Target, an SseB N-terminal domain-containing protein from Nocardia: MSDTDGRDTLRSEIHAFYAGFGQPEALQAAFRQAALFVPVTDEERVTISHLGGIDWLCAFTSIEEYARFMMTRGYLTEGGIEAEREYRYHTLSGWRLLDYAESRDQPTGVAVDIIGSTPMAFPPEVTE

Starting binder, a 94-residue miniprotein: EEEEEEEEEEFEFEDAGFGIQITARIRRDKDDDEGRLIIKVKPTKGPDEITEEDIEKFKEKMAERLDLAAKLLELAKSSKSFYEYYYLWKRLFQ

Backbone model:
């Protein structure tokens, strides 16, 4: 059992990026290694957000970012705030998310902390 | 009585301007791969003190975040590789 999840490292690389520092290799490596919160449906399927004509798997580096996302969806899809709401998630590494995204029939990317002030995307690879 | 391993982390976070508290916590299954997020919303002053105006302010703030998200995802979608996306997105913030 490991309590190392890599989420702090990934957050640090994302923040370095927005501060004008960092390297793409370090960010990508940190993403691949991080164990992220990934919302799932009641049927335990990974929740997909469709935006801009492409499917996005949404993943989160913290409870705060995850909760912010779920609150935003609740307002947009459910018309208000409930006093208490419960959501299921799985913890998946970034590379497992990319594997899953690649297996899909539709072009699929991964969006990290998408409703935050420092969102980051990991688009699908394109083969020429 | 079935054992349910629970690891709670509790966060209070606020979106300024609408006078409610949002508390989020997690509860993990025995296996670290699965869990639940529990979000509670409670009024800072009581249910009767949350106004439609407060809710609209929250929606406006979230609309700003959704606009940023849309721009990010459109750029990522149109990029041929992670490296192309990385430097294009970085340039927009220079």
């Amino acid at each position: 059992m490991s309590d190392t999840d890599g989420r702090d490292t990934l957050r640090s690389e994302i923040h370095a990026f927005y501060a004008g520092f960092g390297q793409p290799e370090a960010l990508q490596a940190a993403f691949r290694q991080a164990a992220l919160f990934v919302p799932v449906t009641d049927e335990e399927r990974v929740t997909i957000s469709h935006l801009g004509g492409i499917d996005w798997l949404c993943a989160f580096t913290s409870i705060e970012e995850y909760a912010r996302f779920m609150m935003t969806r609740g307002y947009l899809t459910e018309g208000g705030i409930e006093a208490e709401r419960e959501y299921r998630y799985h913890t998946l590494s970034g590379w497992r998310l990319l594997d899953y995204a690649e297996s899909r029939d539709q072009p699929t990317g991964v969006a990290v902390d998408i409703i935050g002030s420092t969102p980051m995307a990991f688009p699908p690879e394109v083969t020429e | 009585e079935e054992e349910e391993e629970e690891e709670e982390e509790e966060f209070e976070f606020e979106d300024a301007g609408f006078g409610i508290q949002i508390t989020a916590r997690i509860r993990r299954d025995k296996d670290d791969d699965e869990g639940r997020l529990i979000i509670k919303v409670k009024p800072t002053k009581g249910p009767d003190e949350i106004t439609e105006e407060d809710i609209e302010k929250f929606k406006e703030k979230m609309a700003e975040r959704l606009d940023l998200a849309a721009k990010l995802l459109e750029l990522a979608k149109s990029s041929k590789s992670f490296y192309e996306y990385y430097y294009l997105w970085k340039r927009l913030f220079q």

The binder covers a broad site. Its third strand pairs with the target's strand at Arg85 to Tyr89, and its first helix runs from the target's Met71 and Tyr75 toward Trp56. Its second helix lies against the target's Phe17, Pro24 and Leu27. Every structure and outcome here is computed, and none is measured.

## Variant 1: I38K and Y85F

The binder's Ile38, in strand 3, touches the target's Glu84 and Glu86. Its Tyr85, in helix 2, rests on the target's Met120, Ala121 and Pro123 and hydrogen-bonds to the Ala121 backbone. With I38K and Y85F, binding rises, per the model, and this variant becomes the parent, the best design so far.

Lys38 forms a salt bridge with Glu84, while Phe85 keeps the packing without the hydrogen bond. A positive charge plausibly suits the acidic neighbors, but either edit could account for the gain.

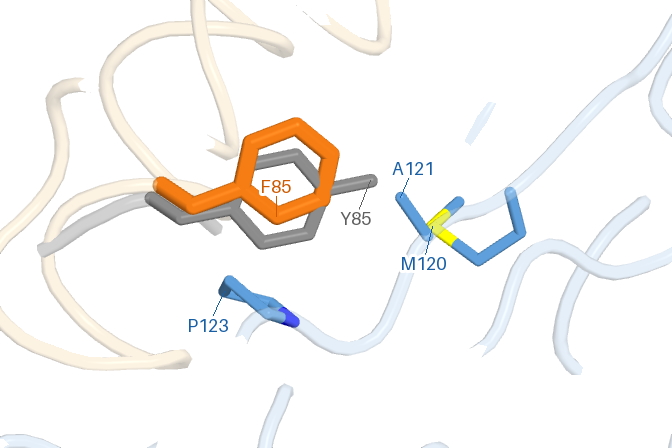
Y85F beside the target's Met120, Ala121 and Pro123, with the old side chain gray, the new one orange and target residues blue. Throughout, dashed lines are the polar contacts of just the one model drawn; the text counts only contacts that most of the models share.

## Variant 2: F11M

The binder's Phe11, in strand 1, lies against the target's Ile63 and Glu64. The F11M variant's predicted engagement remains steady, and the parent stays. Methionine reaches both residues, so the aromatic ring seems dispensable.

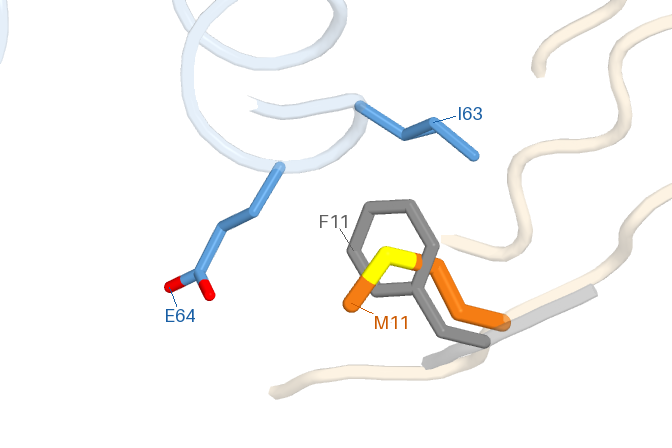
F11M with the target's Ile63 and Glu64.

## Variant 3: F11I

F11I puts a branched side chain where the binder's Phe11 meets the target's Ile63 and Glu64. If this edit is made, the binder is expected to bind about equally well, so it is not kept. Isoleucine also retains both contacts, suggesting that several hydrophobic shapes serve here.

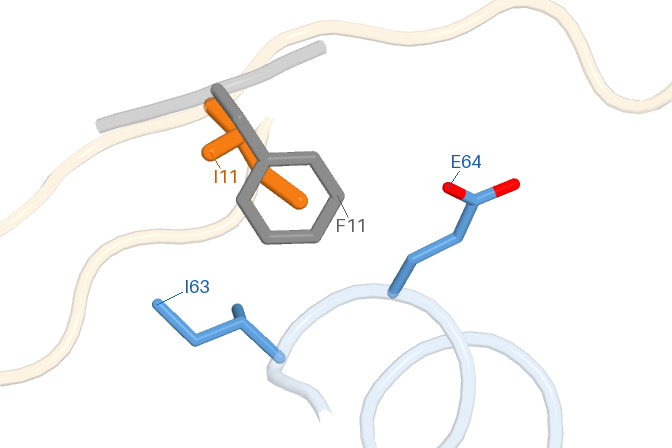
F11I with the target's Ile63 and Glu64.

## Variant 4: F13Q and S81W

The binder's Phe13, in strand 1, contacts the target's Glu64 and Ala67, while its loop residue Ser81 grazes the target's Pro123. For the F13Q and S81W variant, the modelled interface binds worse, and both edits are dropped.

Gln13 finds no stable partner, and Trp81, despite its size, still only brushes Pro123. Lost packing at position 13 is a plausible cause, though neither edit is tested alone.

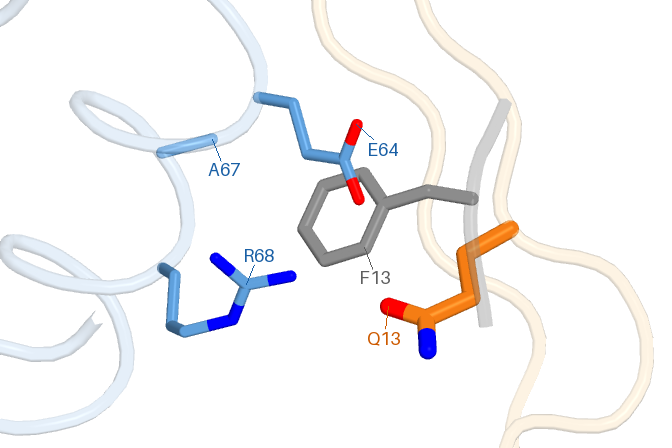
F13Q near the target's Glu64, Ala67 and Arg68.

## Variant 5: W89Y

The binder's Trp89, in helix 2, leans on the target's Phe17 and hydrogen-bonds to its Tyr18. Modelled in complex, the W89Y variant appears to be a weaker binder and is set aside.

Tyrosine keeps both interactions and adds packing against Tyr18, so local contacts do not explain the loss. The larger indole may simply fill the space better.

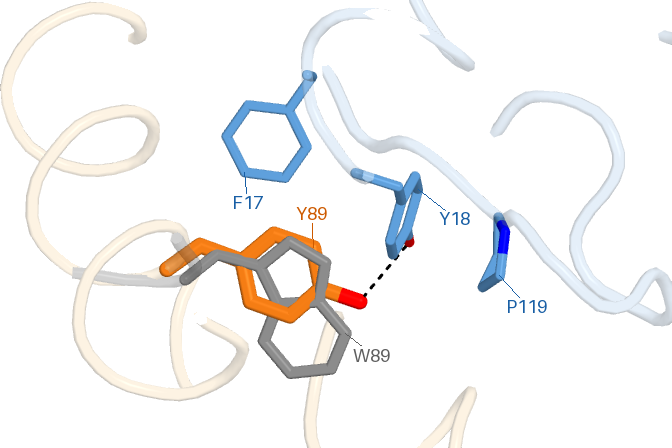
W89Y with the target's Phe17, Tyr18 and Pro119.

## Variant 6: F82D

The binder's Phe82, in helix 2, nestles among the target's Pro24, Leu27, Gln28 and Phe122. Carrying F82D, the binder is predicted to be severely impaired relative to the parent, which stands.

Asp82 only skims the target's Gln28 and Pro123. A short, charged side chain probably leaves this largely hydrophobic pocket empty and is costly to remove from water.

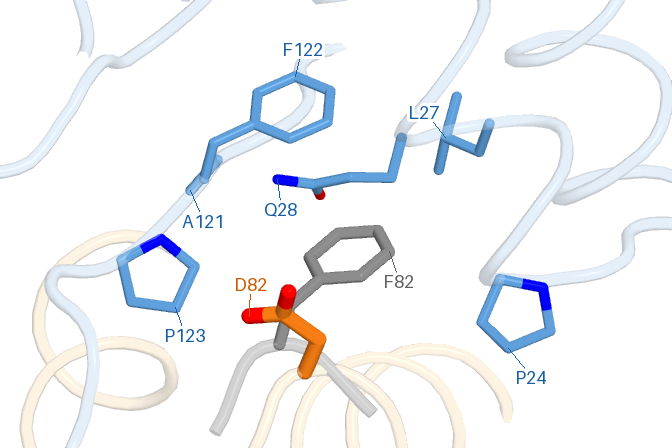
F82D amid the target's Pro24, Leu27, Gln28 and Phe122.

## Variant 7: D33L and E34Q

The binder's loop residue Asp33 makes a backbone hydrogen bond with the target's Thr91 and a salt bridge with its Arg96. Next door, the binder's Glu34 pairs with the target's Arg88 and touches His90, but sits near the like-charged Glu44. With D33L and E34Q, computed binding drops, and the pair is discarded.

The backbone bond and His90 contact survive, but both salt bridges vanish. Losing them may outweigh any relief from repulsion by Glu44.

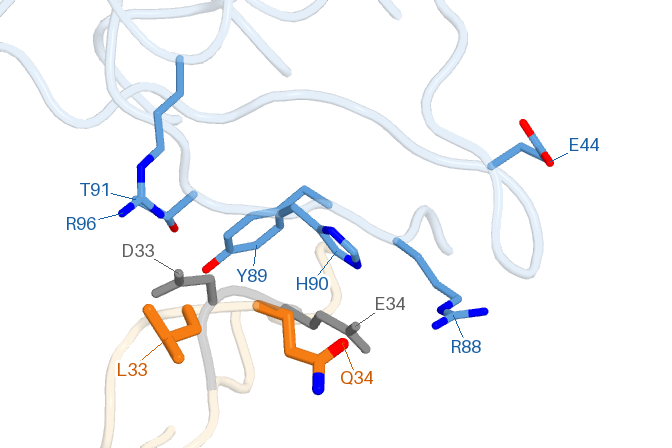
D33L and E34Q near the target's Glu44, Arg88, His90, Thr91 and Arg96.

## Variant 8: R28L

The binder's Arg28, in strand 2, makes only glancing contact with the target's Tyr89. The R28L variant's engagement is predicted to fade, so the parent stays. Leu28 is just as peripheral, leaving no clear explanation in its contacts. A polar residue may better suit this position.

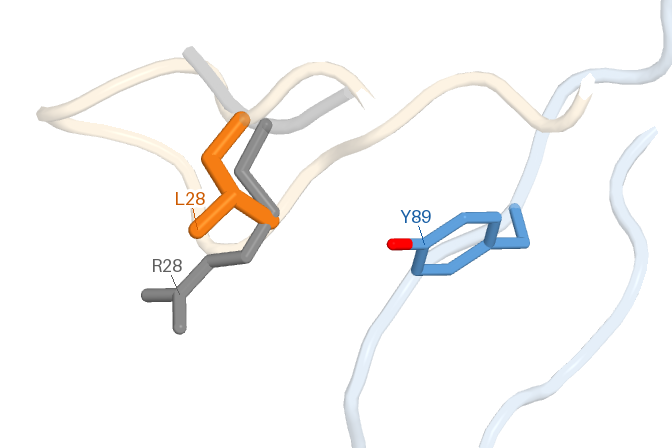
R28L beside the target's Tyr89.

## Variant 9: L68Y and L73F

In helix 1, the binder's Leu68 touches the target's Ser117 and Pro119, and its Leu73 sits against the target's Leu51, Trp56 and Ile114. If L68Y and L73F are made, the binder is expected to bind far worse, and neither is kept.

Tyr68 loses Ser117, whereas Phe73 adds the target's Ala111 and Ala121. More contacts need not mean a better fit: one or both rings may crowd the helix against the target.

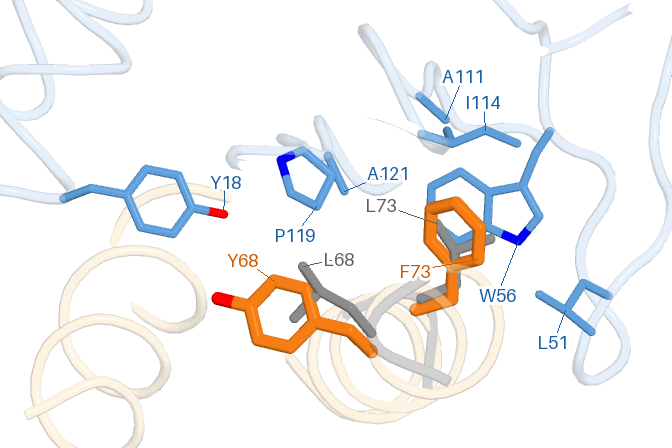
L68Y and L73F with the target's Leu51, Trp56, Ala111, Ile114, Pro119 and Ala121.

## Variant 10: L68Q

L68Q changes only the binder's Leu68, the neighbor of the target's Ser117 and Pro119. For this variant, the predicted interface binds worse, and the parent is retained.

Like tyrosine, glutamine keeps Pro119 but loses Ser117. Leucine's compact, nonpolar shape seems to fit this loop better than either.

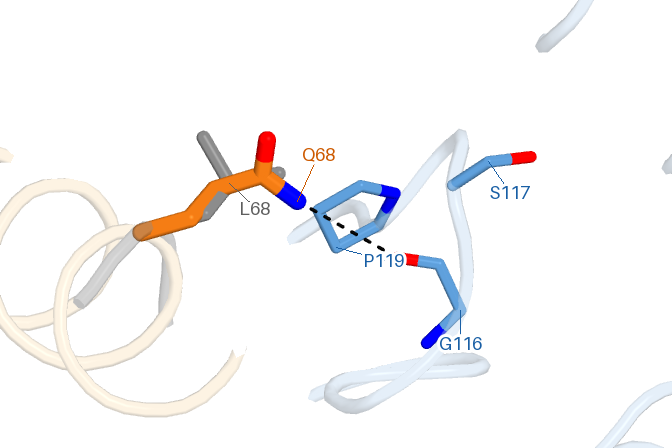
L68Q beside the target's Gly116, Ser117 and Pro119.

## Variant 11: Y87M

The binder's Tyr87, in helix 2, rests on the target's Pro24. The modelled Y87M variant is seemingly a weaker binder and is not carried forward.

Met87 has no lasting contact with the target. Aromatic faces stack well on proline, and a flexible chain may be a poor substitute.

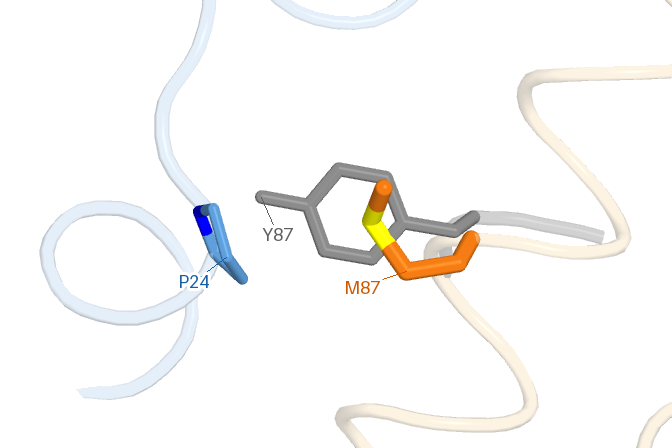
Y87M beside the target's Pro24.

## Variant 12: K77A

The binder's Lys77, in helix 1, touches the target's Gly52 and Ile54. Carrying K77A, the binder is improved in predicted binding, and this variant becomes the parent.

Alanine keeps both contacts, while the target's Leu51 now meets the binder's Glu74 instead of its Leu73. A small, helix-favoring residue may settle against this nonpolar patch more easily than a long, charged one.

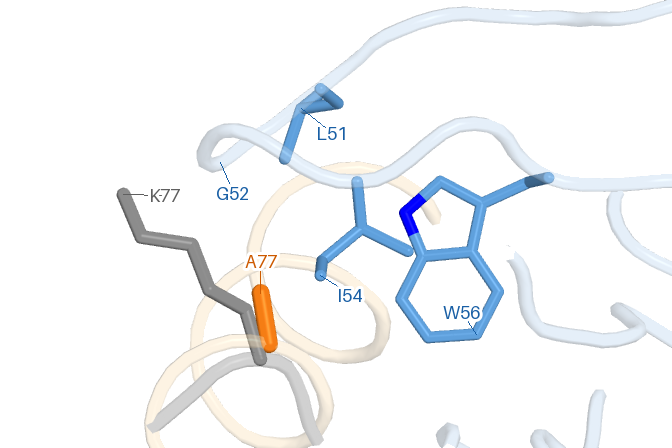
K77A with the target's Leu51, Gly52, Ile54 and Trp56.

## Variant 13: D33E and R65Q

The binder's Asp33 bonds to the target's Thr91 through its backbone. Its Arg65, in helix 1, lies along the target's Ile115, Gly116 and Ser117 and hydrogen-bonds to the Ile115 backbone, despite the target's nearby Arg68. With D33E and R65Q, binding falls, per the model, and both are dropped.

Glu33 preserves the backbone bond, but Gln65 retains only packing on Ile115. Arginine's reach may be worth the repulsion, although D33E could also contribute.

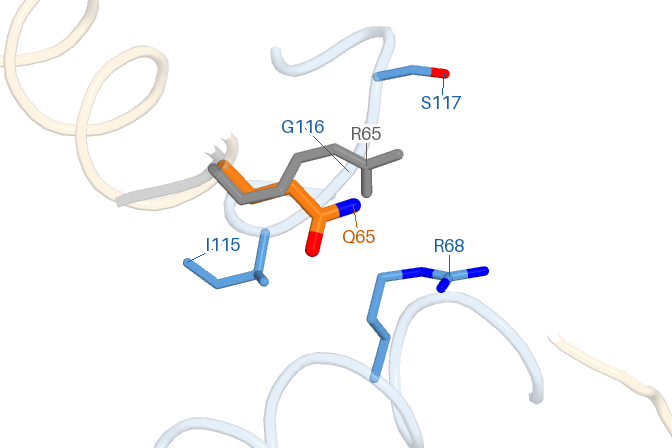
R65Q with the target's Arg68, Ile115, Gly116 and Ser117.

## Variant 14: G35V and F82H

The binder's Gly35, in strand 3, pairs with the backbone of the target's Tyr89. Its Phe82 fills the pocket of the target's Pro24, Leu27, Gln28, Phe122 and Pro123. The G35V and F82H variant's computed engagement fades sharply, so the parent stands.

His82 gains hydrogen bonds to the target's Gln28, Pro123 and Pro124 but leaves Pro24, Leu27 and Phe122. This echoes F82D and suggests that polar bonds cannot replace the packing. Val35 may share responsibility: it stays paired with Tyr89, but the neighboring backbone bond to the target's Thr91 disappears.

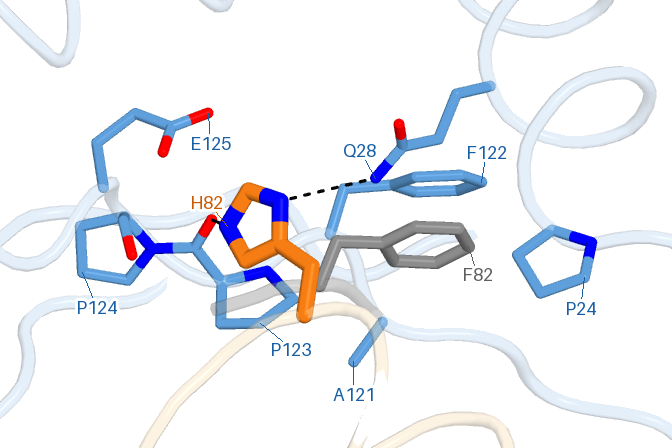
F82H with the target's Pro24, Gln28, Phe122, Pro123 and Pro124.

## Variant 15: R28Q and L37I

The binder's Arg28 brushes the target's Tyr89. Its Leu37, in strand 3, touches the target's Tyr66 and Ala67 and pairs with the backbone of the target's Tyr87. If R28Q and L37I are made, the binder is predicted to bind about as well, and the parent stays.

Gln28 hydrogen-bonds to Tyr89. Ile37 keeps the pairing and Tyr66, trading Ala67 for the target's Ile63, Tyr87 and Tyr89. Both edits may be tolerated, or their effects may cancel.

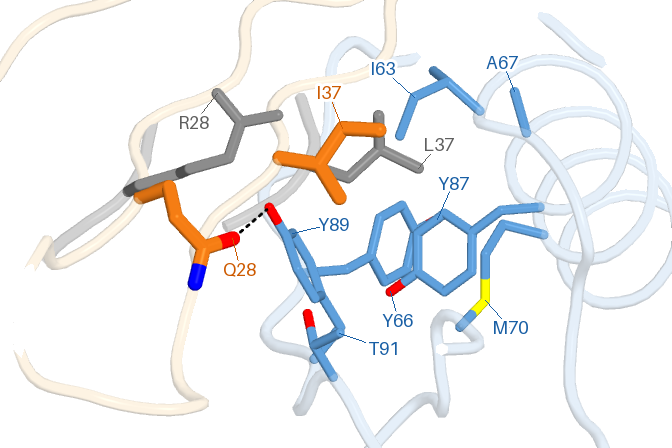
R28Q and L37I with the target's Ile63, Tyr66, Ala67, Tyr87 and Tyr89.

## Variant 16: Y86W

The binder's Tyr86, in helix 2, contacts the target's Phe17, Gln23, Pro24 and Leu27 and hydrogen-bonds to the Gly22 backbone. For the Y86W variant, the modelled interface binds much the same, so tyrosine remains.

Tryptophan gives up Leu27 and the hydrogen bond but keeps the rest. Its broader ring may compensate.

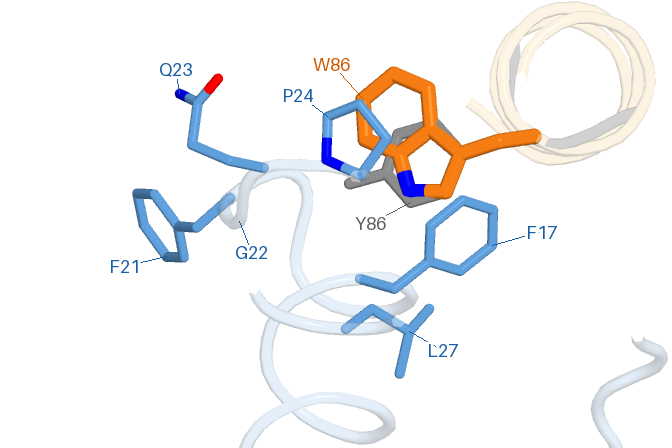
Y86W with the target's Phe17, Gly22, Gln23, Pro24 and Leu27.

## Variant 17: M62A

The binder's Met62, in helix 1, spans the target's Met71, Thr72 and Tyr75. In the modelled complex, M62A appears to be a weaker binder and is set aside.

Ala62 touches only the target's Leu76. Shortening the side chain probably leaves a gap between the two helices.

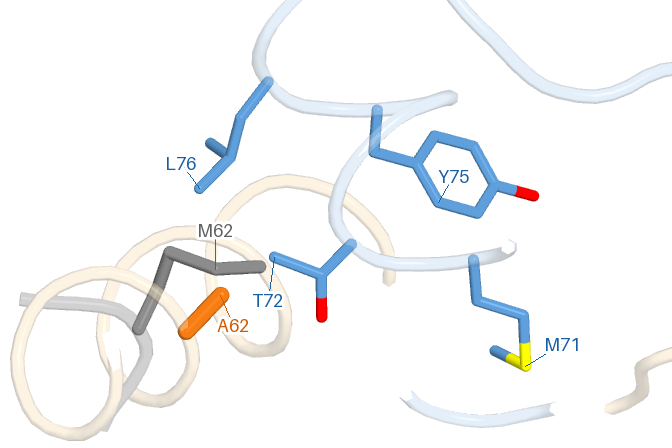
M62A with the target's Met71, Thr72, Tyr75 and Leu76.

## Variant 18: F18L and E34Q

The binder's loop residue Phe18 rests on the target's Met71, and its Glu34 meets the target's Arg88 and His90, near Glu44. Carrying F18L and E34Q, the binder is essentially unchanged in predicted binding, and the parent stays.

Leu18 scarcely reaches Met71, and Gln34 loses both the salt bridge and the repulsion, which may offset each other. This hints that D33L was the costlier edit in variant 7, without proving it.

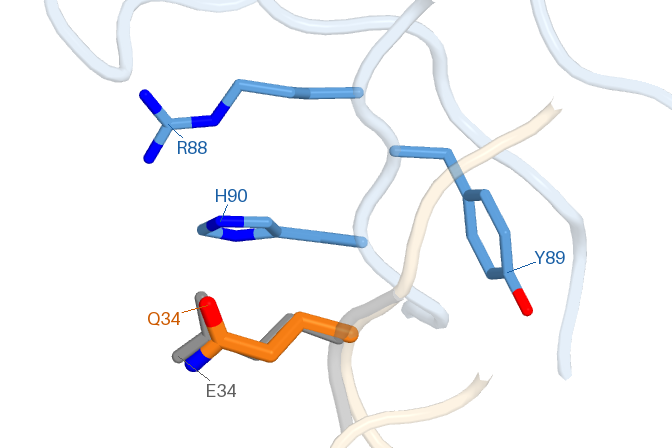
E34Q with the target's Arg88, Tyr89 and His90.

## What the predictions favor

The best design overall is variant 12, which carries I38K, Y85F and K77A. It is predicted to bind far better than the starting design, with a confidently modelled interface.

Its sequence: EEEEEEEEEEFEFEDAGFGIQITARIRRDKDDDEGRLKIKVKPTKGPDEITEEDIEKFKEKMAERLDLAAKLLELAASSKSFYEFYYLWKRLFQ

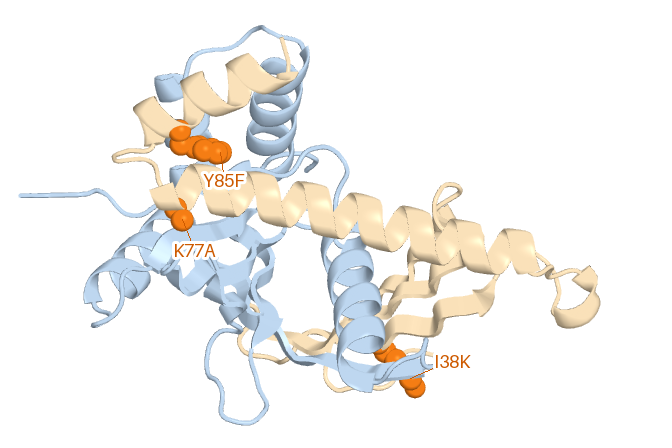
The final complex, with the target pale blue, the binder pale orange and the side chains that differ from the start as orange spheres.

The predictions favor aromatic residues along the binder's helix 2: Phe82 in the pocket by the target's Leu27 and Phe122, Tyr87 on the target's Pro24, and Trp89 by the target's Phe17. Binder position 86 accepts tyrosine or tryptophan. On helix 1, they favor Met62 and Leu68 for packing, with a small alanine at 77.

The binder's strand 3 pairs with the target through its backbone, and position 11 in strand 1 accepts varied hydrophobic residues. Lys38 and Phe85 are supported only as a pair, and the Lys38 salt bridge is absent from the final model. The case for keeping the binder's Phe13, Asp33, Gly35, Arg65 and Leu73 likewise rests on combined edits.

Above all, the predictions argue against charged or polar residues at binder position 82. They also disfavor shrinking Met62, placing leucine at 28, and putting aromatic rings at 68 and 73 together.